The binding site on ParE, a plasmid stabilization protein from an unclassified Hyphomonas, poses a problem of mixed chemistry. Greasy side chains lie among arginines, glutamates and other charged residues, spread across helices and a strand near the N-terminus. A binder has to cope with both kinds of surface at once.

The target sequence: MILRLTPAAEHDLRRIFNEGVRLFGEAQARRYVEQIGKALRFVGDFPEAVRLREEFYRPVRVHRAGAHVIIFDIVGDEVIVIRIRHGHEDWSTD

The starting binder, an antibody Fv: VH: EVQLQQSGAELVKPGASVKLSCKASGYIFFLTDRYWVKQRPGQGPEWIGEIDLLYDEIKFNEKFKSKATLTVDKSSSTAYIQLSSLTSEDSAVYYCSSSQYMSVNLRDFAYWGQGTTLTVSS VL: DVVMTQTPKFLLVSAGDRVTITCKASQSISKTLAWYQQKPGQSPKLLIYYGYYRHTGVPDRFTGSGYGTDFTFTISAVQAEDLAVYFCQQTGTAPLTFGGGTKLEIK

Predicted starting complex, target first:
């Protein structure tokens, strides 16, 4: 299934990379974002392997990638990544 | 934004080899594939091959497998194509391209370099 | 290899006309088809991906449709700046193959 990021999710990922470079240097930031990239490929290939979570104000699917979670939905023929949030952030109202 | 800057035009003699470059700029560019395309006047574009920068995997169009070598230098964000045993049939514009930023299972060519004209002349 | 047959090869139209270009794949490619615009002296630009999605910044007069083997690209009201060659490309199976192109000219 094809996978795309919303503008908000693209900004989330840019922020994750830029903060990683600032805090840990470019090489470590690249390795961490590569881990997220591999998780995105898994979600694109097997989106229905990730359970629909109904405990939020709207149903979404949530897949862990390192210290972050990929929050996505399946819409028509595509996976839409809504947000990529830190696991300790309050993202339930997004 | 992703930008792809290609090396300048080349004029070479038959039998020589040439190495063309494609430098990317922009954050997280290493999560997208790099494609190479040949385009001759009066003919449709041809996909030469690709590098999956996440898994370091190379795929070729069989037509070009003995003609082209694809490499990457991740530290300089530069992809290369080397074309060997050049003939007049290799005269074309060569493009590098990549998929949409952070997309998955899309192999469409969303970003293009400006192209490098290769002329093989005796 | 998947052969992409693109028709017509050439169109001469007036501004405001509706343009229709078709591509036929030699085998089913589901919706894995892209459409490109190449203006004279420029690199190609992605217009449509996955059969019908518009790429960022592409005007809504450009549309794509189709499934399986038969695909259509439409310009609802042609403008002077639309003078270009248009290509389809299948993106489902390597080698990734292009149609022969359609040259669009405006009277």
């Amino acid at each position: 299934m094809i996978l795309r990021l919303t503008p908000a999710a693209e900004h989330d990922l840019r922020r994750i990379f830029n903060e990683g470079v600032r805090l840990f240097g470019e090489a470590q930031a690249r390795r961490y974002v590569e881990q997220i990239g591999k998780a995105l490929r898994f979600v694109g290939d097997f989106p229905e392997a990730v359970r629909l979570r109904e405990e939020f104000y709207r149903p979404v699917r949530v897949h862990r990638a390192g210290a972050h979670v990929i929050i996505f939905d399946i819409v028509g023929d595509e996976v839409i990544v809504i947000r990529i949030r830190h696991g300790h952030e309050d993202w339930s109202t997004d | 934004e992703v930008q792809l800057q290609q090396s300048g035009a080349e004029l070479v003699k038959p039998g020589a080899s040439v190495k063309l470059s494609c430098k990317a700029s922009g954050y997280i560019f290493f999560l997208t594939d790099r494609y190479w395309v040949k385009q001759r006047p009066g003919q449709g574009p041809e996909w030469i091959g690709e590098i999956d920068l996440l898994y370091d995997e190379i795929k070729f169009n069989e037509k070009f497998k003995s003609k082209a070598t694809l490499t990457v230098d991740k530290s300089s964000s530069t992809a290369y194509i080397q074309l060997s045993s050049l003939t007049s049939e290799d005269s074309a514009v060569y493009y590098c391209s990549s998929s949409q930023y952070m997309s998955v299972n899309l192999r469409d060519f969303a970003y293009w370099g400006q192209g490098t004209t290769l002329t093989v002349s005796s | 290899d998947v052969v992409m047959t693109q028709t017509p090869k050439f169109l001469l139209v007036s501004a405001g006309d509706r343009v229709t270009i078709t591509c036929k794949a030699s085998q089913s490619i589901s919706k894995t088809l892209a459409w490109y615009q190449q203006k004279p002296g420029q690199s190609p630009k992605l217009l449509i991906y996955y059969g019908y999605y518009r790429h960022t910044g592409v005007p809504d007069r450009f549309t794509g449709s189709g499934y399986g083997t038969d695909f259509t690209f439409t310009i609802s009201a042609v403008q002077a700046e639309d003078l270009a060659v248009y290509f389809c490309q299948q993106t489902g199976t390597a080698p990734l193959t292009f149609g022969g192109g359609t040259k669009l000219e405006i009277k």

Every structure and binding outcome here comes from computer prediction, with nothing measured at the bench. Each mutant is made from the template, meaning the best design so far, and compared with it. Binder residues are marked heavy or light, and unmarked residues belong to ParE. Numbering runs sequentially along each chain, not by an antibody scheme.

## Heavy F30H and L31V

Q: In CDR-H1, heavy F30 rests against F17, R30, V33 and E34, while heavy L31 touches V33. Would heavy F30H with heavy L31V bind better or worse than the starting design?

A: Worse, by prediction. The histidine only grazes L13, and the valine finds no lasting partner. Both smaller side chains probably cover the helical patch poorly, though their effects can't be separated.

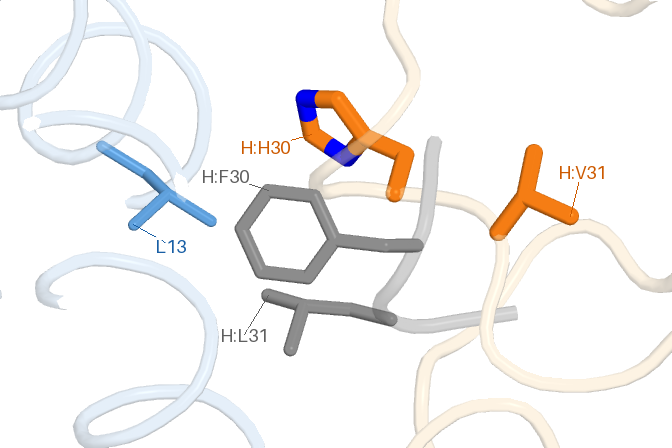
Heavy F30H and L31V near L13, with the old binder laid onto the new pose, old side chains in gray, new ones in orange and the target in blue. Each close-up shows one of several predicted models, with close polar atoms joined by dashes; some don't hold up in repeat predictions, and the text doesn't count them.

## Heavy S103L

Q: Heavy S103, in CDR-H3, just brushes L3. Would you expect heavy S103L to destabilise the complex?

A: No, the complex is predicted to be stabilised, and this mutant becomes the template. The leucine lies against R4, plausibly using the greasy stem of that arginine, which serine is too short to cover. Nearby, heavy N105 trades its hydrogen bond to D45 for one to the L3 backbone.

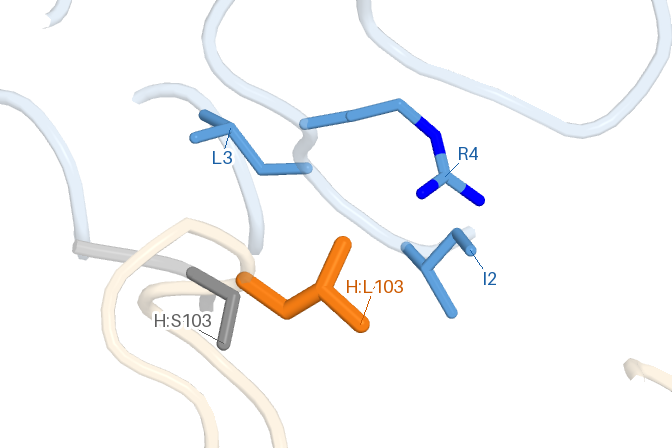
Heavy S103L beside I2, L3 and R4.

## Light Y49F

Q: The framework residue light Y49 hydrogen-bonds to R4. Light Y49F: keep or toss, binding-wise?

A: Either. Predicted binding is about the same, so the template keeps its tyrosine. Phenylalanine makes no steady contact, and heavy M102 stops leaning on L5. The lost hydrogen bond seems to be worth little, perhaps because water can replace it.

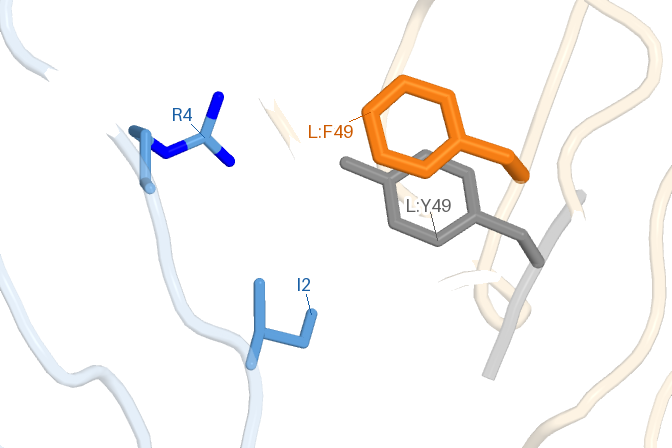
Light Y49F with I2 and R4.

## Heavy L54F and L106I

Q: Heavy L54, in CDR-H2, nestles among E34, G37, K38 and R41, and heavy L106, in CDR-H3, touches I2. Does heavy L54F with heavy L106I reduce binding?

A: Yes, predicted binding drops sharply, and both swaps are discarded. No reliable pose emerges, so new contacts can't be read. Glycine leaves a shallow hollow on a helix, and a ring may be too big for the one at G37, but the isoleucine could share the blame.

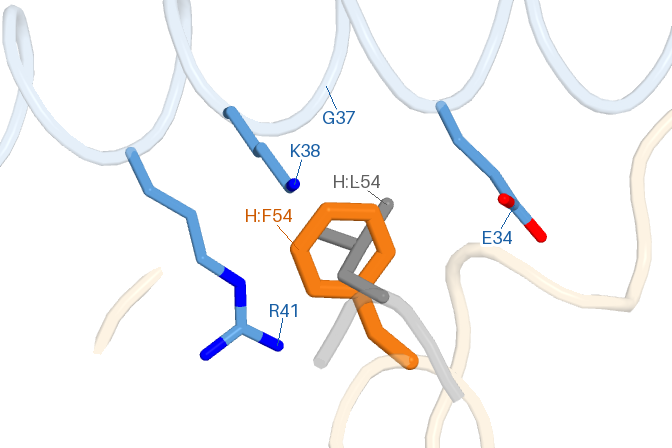
Heavy L54F among E34, G37, K38 and R41.

## Heavy L54D

Q: Two of heavy L54's neighbours, K38 and R41, are positively charged. Would heavy L54D help or hurt the interaction?

A: It is predicted to hurt badly, leaving no trustworthy pose. Opposite charges look attractive on paper, but a short carboxylate probably pays heavily to shed its water here while replacing little of leucine's nonpolar surface.

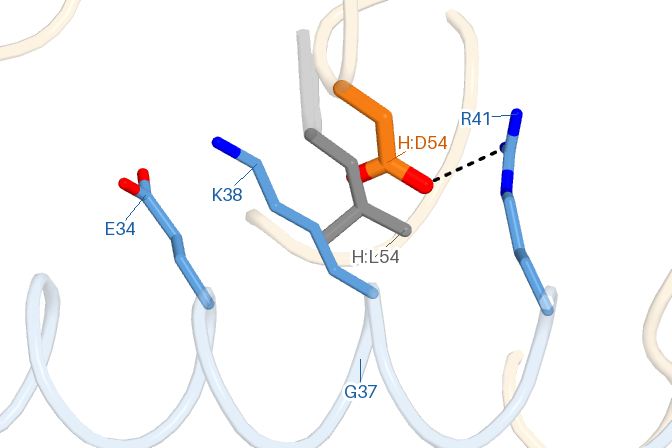
Heavy L54D with E34, G37, K38 and R41.

## Heavy L54K

Q: Heavy L54 also touches the negatively charged E34. Does heavy L54K represent an improvement in binding?

A: No, a predicted regression. Lysine still covers G37, but it loses the other packing contacts and brings its positive charge close to R41. Its hydrocarbon stem may partly imitate leucine, which would explain why it fares less badly than aspartate.

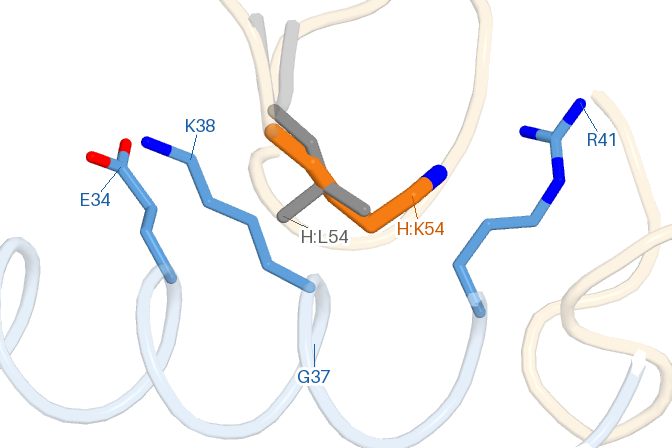
Heavy L54K alongside E34, G37, K38 and R41.

## Heavy F30L and light Y49Q

Q: Heavy F30 spans F17, R30, V33 and E34, and light Y49 bonds to R4. Would heavy F30L with light Y49Q bind better or worse than the template?

A: Worse, as computed. Leucine reaches only R30, glutamine has no steady partner, and packing on L5 and L40 is lost elsewhere. Since the bond to R4 looks dispensable in light Y49F, the missing heavy-chain ring is the likelier cause, though this pair doesn't prove it.

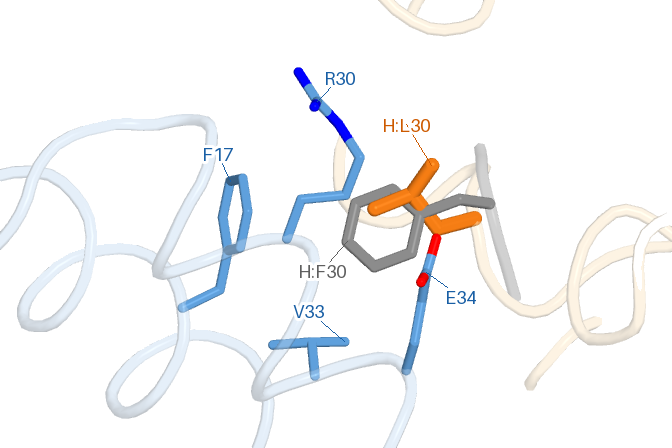
Heavy F30L with F17, R30, V33 and E34.

## Heavy Y55R

Q: Heavy Y55, in CDR-H2, leans on K38. Would you expect heavy Y55R to destabilise the complex?

A: Yes, the modelled complex is less stable. The new arginine lies against R41, and heavy Y101 loses its hydrogen bond to E10. As with lysine next door, repulsion from this basic stretch of helix is a likely cause.

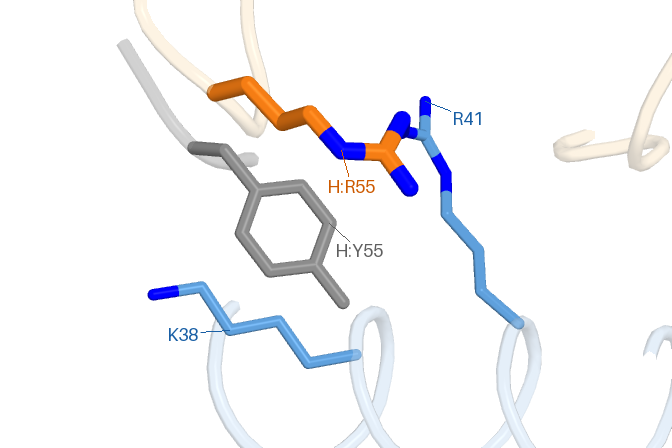
Heavy Y55R beside K38 and R41.

## Heavy L54Y and light Y52L

Q: Heavy L54 sits over G37 and its helical neighbours, while light Y52, in CDR-L2, skims D77. Heavy L54Y with light Y52L: keep or toss?

A: Toss; predicted binding is far worse, and the binder can't be placed with confidence. The light-chain swap may contribute, but the result fits the idea that an aromatic ring crowds the hollow at G37.

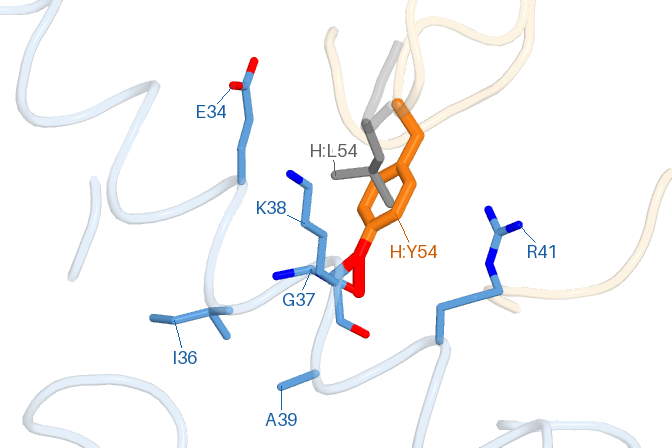
Heavy L54Y with E34, I36, G37, K38, A39 and R41.

## Heavy L53F

Q: Heavy L53, in CDR-H2, makes only glancing contact with E34. Does heavy L53F reduce binding?

A: Yes, it reduces predicted binding. Phenylalanine touches E34 just as faintly, while heavy I28 loses contact with L13. The contacts at the swapped position don't explain the decline.

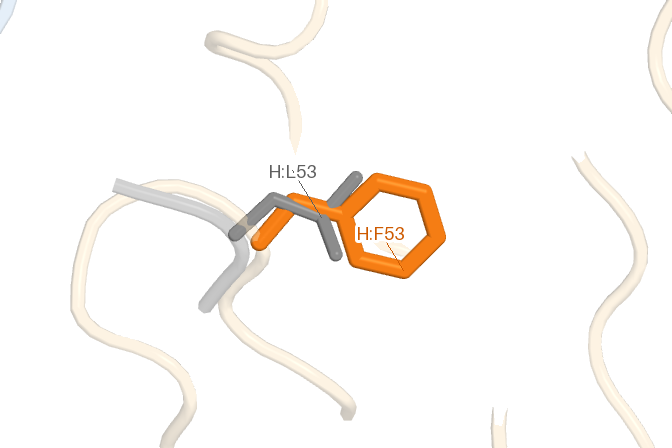
Heavy L53F, with no target residue close enough to draw.

## Light Y50F

Q: Light Y50, in CDR-L2, rests on I2. Would light Y50F help or hurt the interaction?

A: Neither, really, according to the prediction, so the template stands. The ring still covers I2, suggesting that the hydroxyl matters little. Elsewhere, light Y53 gains a hydrogen bond to D77 and heavy I28 lets go of R14.

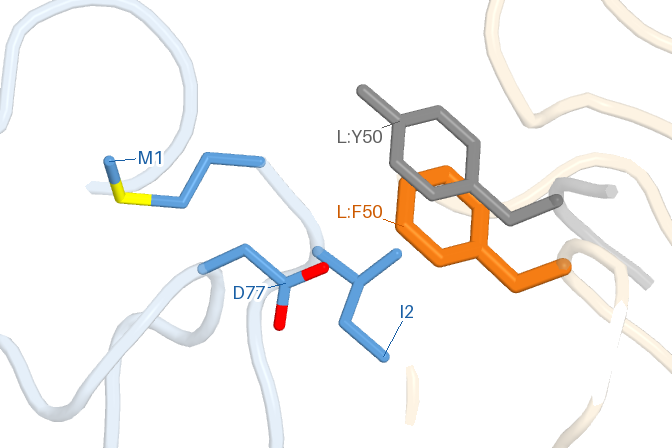
Light Y50F near M1, I2 and D77.

## Heavy I28L and Y55F

Q: Heavy I28, in CDR-H1, contacts L13 and R14, and heavy Y55 lies along K38. Does heavy I28L with heavy Y55F represent an improvement?

A: Yes, a predicted improvement, and both swaps enter the template. Leucine meets L13 and F17, while phenylalanine covers K38 and R41. Among other shifts, heavy Y101 reaches L13, heavy N105 regains D45, and heavy K74 loses its salt bridge to E34. Better nonpolar packing is a plausible reason, but neither swap can claim the credit alone.

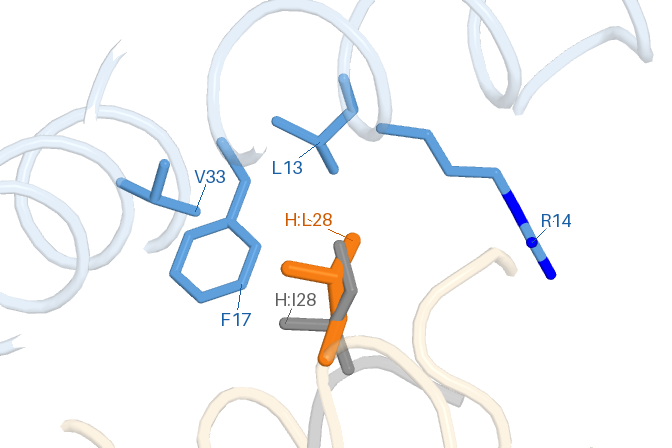
Heavy I28L with L13, R14, F17 and V33.

## Heavy F30N

Q: In the new template, heavy F30 still covers F17, R30, V33 and E34. Would you expect heavy F30N to destabilise the complex?

A: Yes, the predicted loss of stability is large. Asparagine touches and hydrogen-bonds to E34 but abandons the rest of the patch. Taken with the histidine and leucine mutants, this lone swap suggests that the position needs a broad, nonpolar ring.

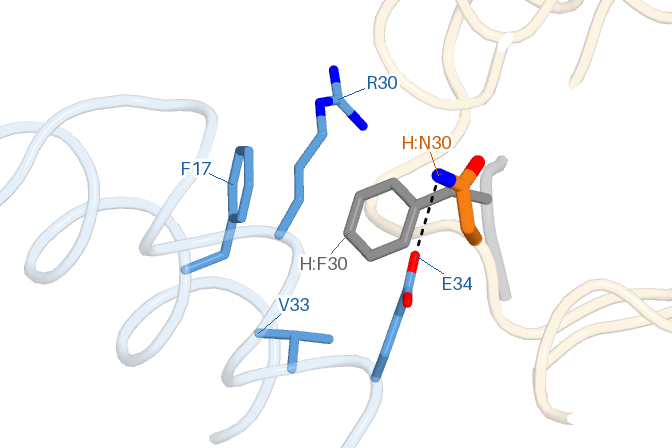
Heavy F30N beside F17, R30, V33 and E34.

## Heavy L28D and light K31P

Q: Heavy L28 sits against L13 and F17, and light K31, in CDR-L1, forms a salt bridge with D77. Heavy L28D with light K31P: keep or toss?

A: Toss; computed binding worsens greatly, with no dependable pose. Either swap could be responsible. Aspartate brings charge to a greasy patch, while proline can't form the salt bridge and may distort its loop.

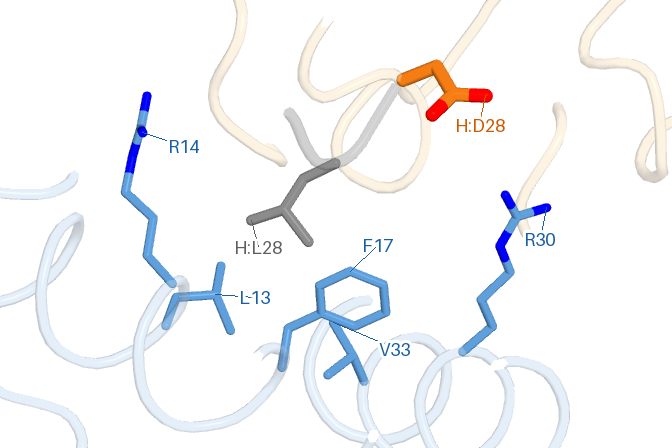
Heavy L28D, with the mutant laid onto the template's pose, near L13, R14, F17, R30 and V33.

## Heavy Y101N

Q: Heavy Y101, in CDR-H3, hydrogen-bonds to E10 and R14 and presses against E10 and L13. Does heavy Y101N reduce binding?

A: Yes, modelled binding falls. Asparagine holds no steady contact, and a new salt bridge from heavy E1 to R14 apparently doesn't compensate. The side chain is probably too short to reach tyrosine's partners.

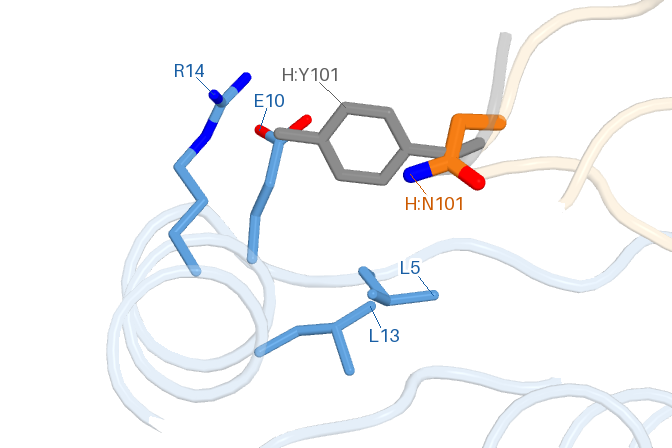
Heavy Y101N with L5, E10, L13 and R14.

## Heavy R34M

Q: Heavy R34, in CDR-H1, has no consistent contact with ParE. Would heavy R34M help or hurt the interaction?

A: It is predicted to help, and it joins the template. Methionine has no steady contact either, but heavy K74 regains R30 and its salt bridge to E34, while heavy Y27 releases R14 and F17. The contacts offer no direct explanation. The swap may reposition the loop, or reduce positive charge near a basic part of the target.

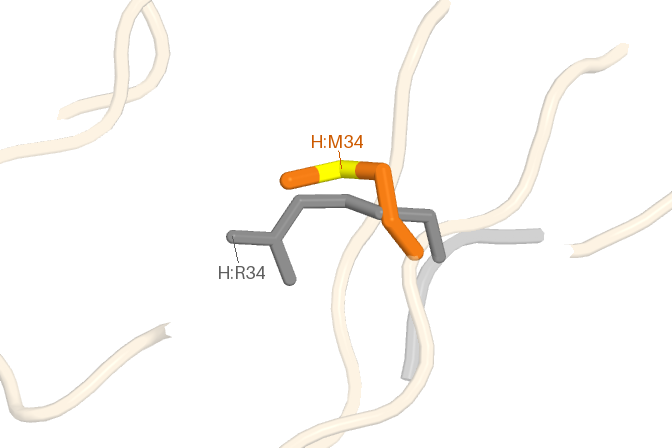
Heavy R34M, with no target residue near enough to show.

## Heavy Y101E and V104I

Q: Heavy Y101 engages E10, L13 and R14. Further along CDR-H3, heavy V104 pairs backbone to backbone with L3 and touches L3 and R41. Does heavy Y101E with heavy V104I represent an improvement?

A: No; predicted binding is neither better nor worse, and neither swap is kept. Glutamate forms a salt bridge with R14 but sits near the like-charged E10. Isoleucine preserves valine's contacts and adds L40. Gains and losses may cancel, though neither swap is tested alone.

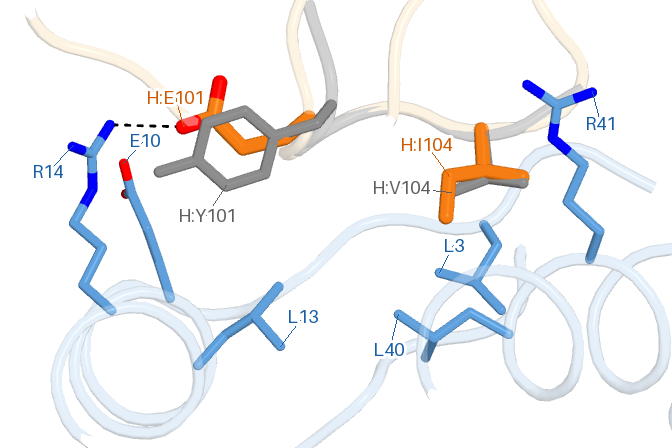
Heavy V104I and Y101E with L3, E10, L13, R14, L40 and R41.

## What ParE wants from a binder

The best design carries heavy I28L, R34M, Y55F and S103L, and it is predicted to bind far better than the starting Fv.

Its sequence: VH: EVQLQQSGAELVKPGASVKLSCKASGYLFFLTDMYWVKQRPGQGPEWIGEIDLLFDEIKFNEKFKSKATLTVDKSSSTAYIQLSSLTSEDSAVYYCSSSQYMLVNLRDFAYWGQGTTLTVSS VL: DVVMTQTPKFLLVSAGDRVTITCKASQSISKTLAWYQQKPGQSPKLLIYYGYYRHTGVPDRFTGSGYGTDFTFTISAVQAEDLAVYFCQQTGTAPLTFGGGTKLEIK

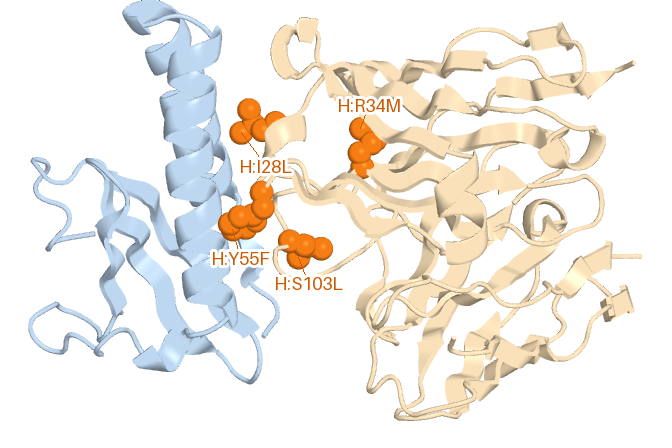
The whole final complex, with ParE in pale blue, the binder in pale orange and the side chains that differ from the start as orange spheres.

On the helical patch around L13, F17 and V33, the predictions favor nonpolar cover: phenylalanine at heavy 30, flanked by leucines at heavy 28 and 31. Heavy 101 appears to need enough reach to engage E10 or R14, as tyrosine does.

Around G37, K38 and R41, they favor leucine at heavy 54 and an uncharged aromatic ring at heavy 55, with heavy D52 supplying the salt bridge to R41.

Along the N-terminal strand, heavy M102 and heavy V104 pair with the target's backbone, and leucine is favored over serine at heavy 103, against R4. Heavy L106 and a ring at light 50 cover I2. The hydroxyls at light 49 and 50 each appear optional. Away from direct contact, methionine is favored over arginine at heavy 34.

The predictions argue against smaller or polar side chains at heavy 30, either charge at heavy 54, arginine at heavy 55, phenylalanine at heavy 53 and asparagine at heavy 101. Rings at heavy 54 and aspartate at heavy 28 also look risky, though they appear only in paired swaps. For all the charge on this site, the favored design mostly gains nonpolar side chains, several of them resting on the target's greasy residues or along its arginines and lysine.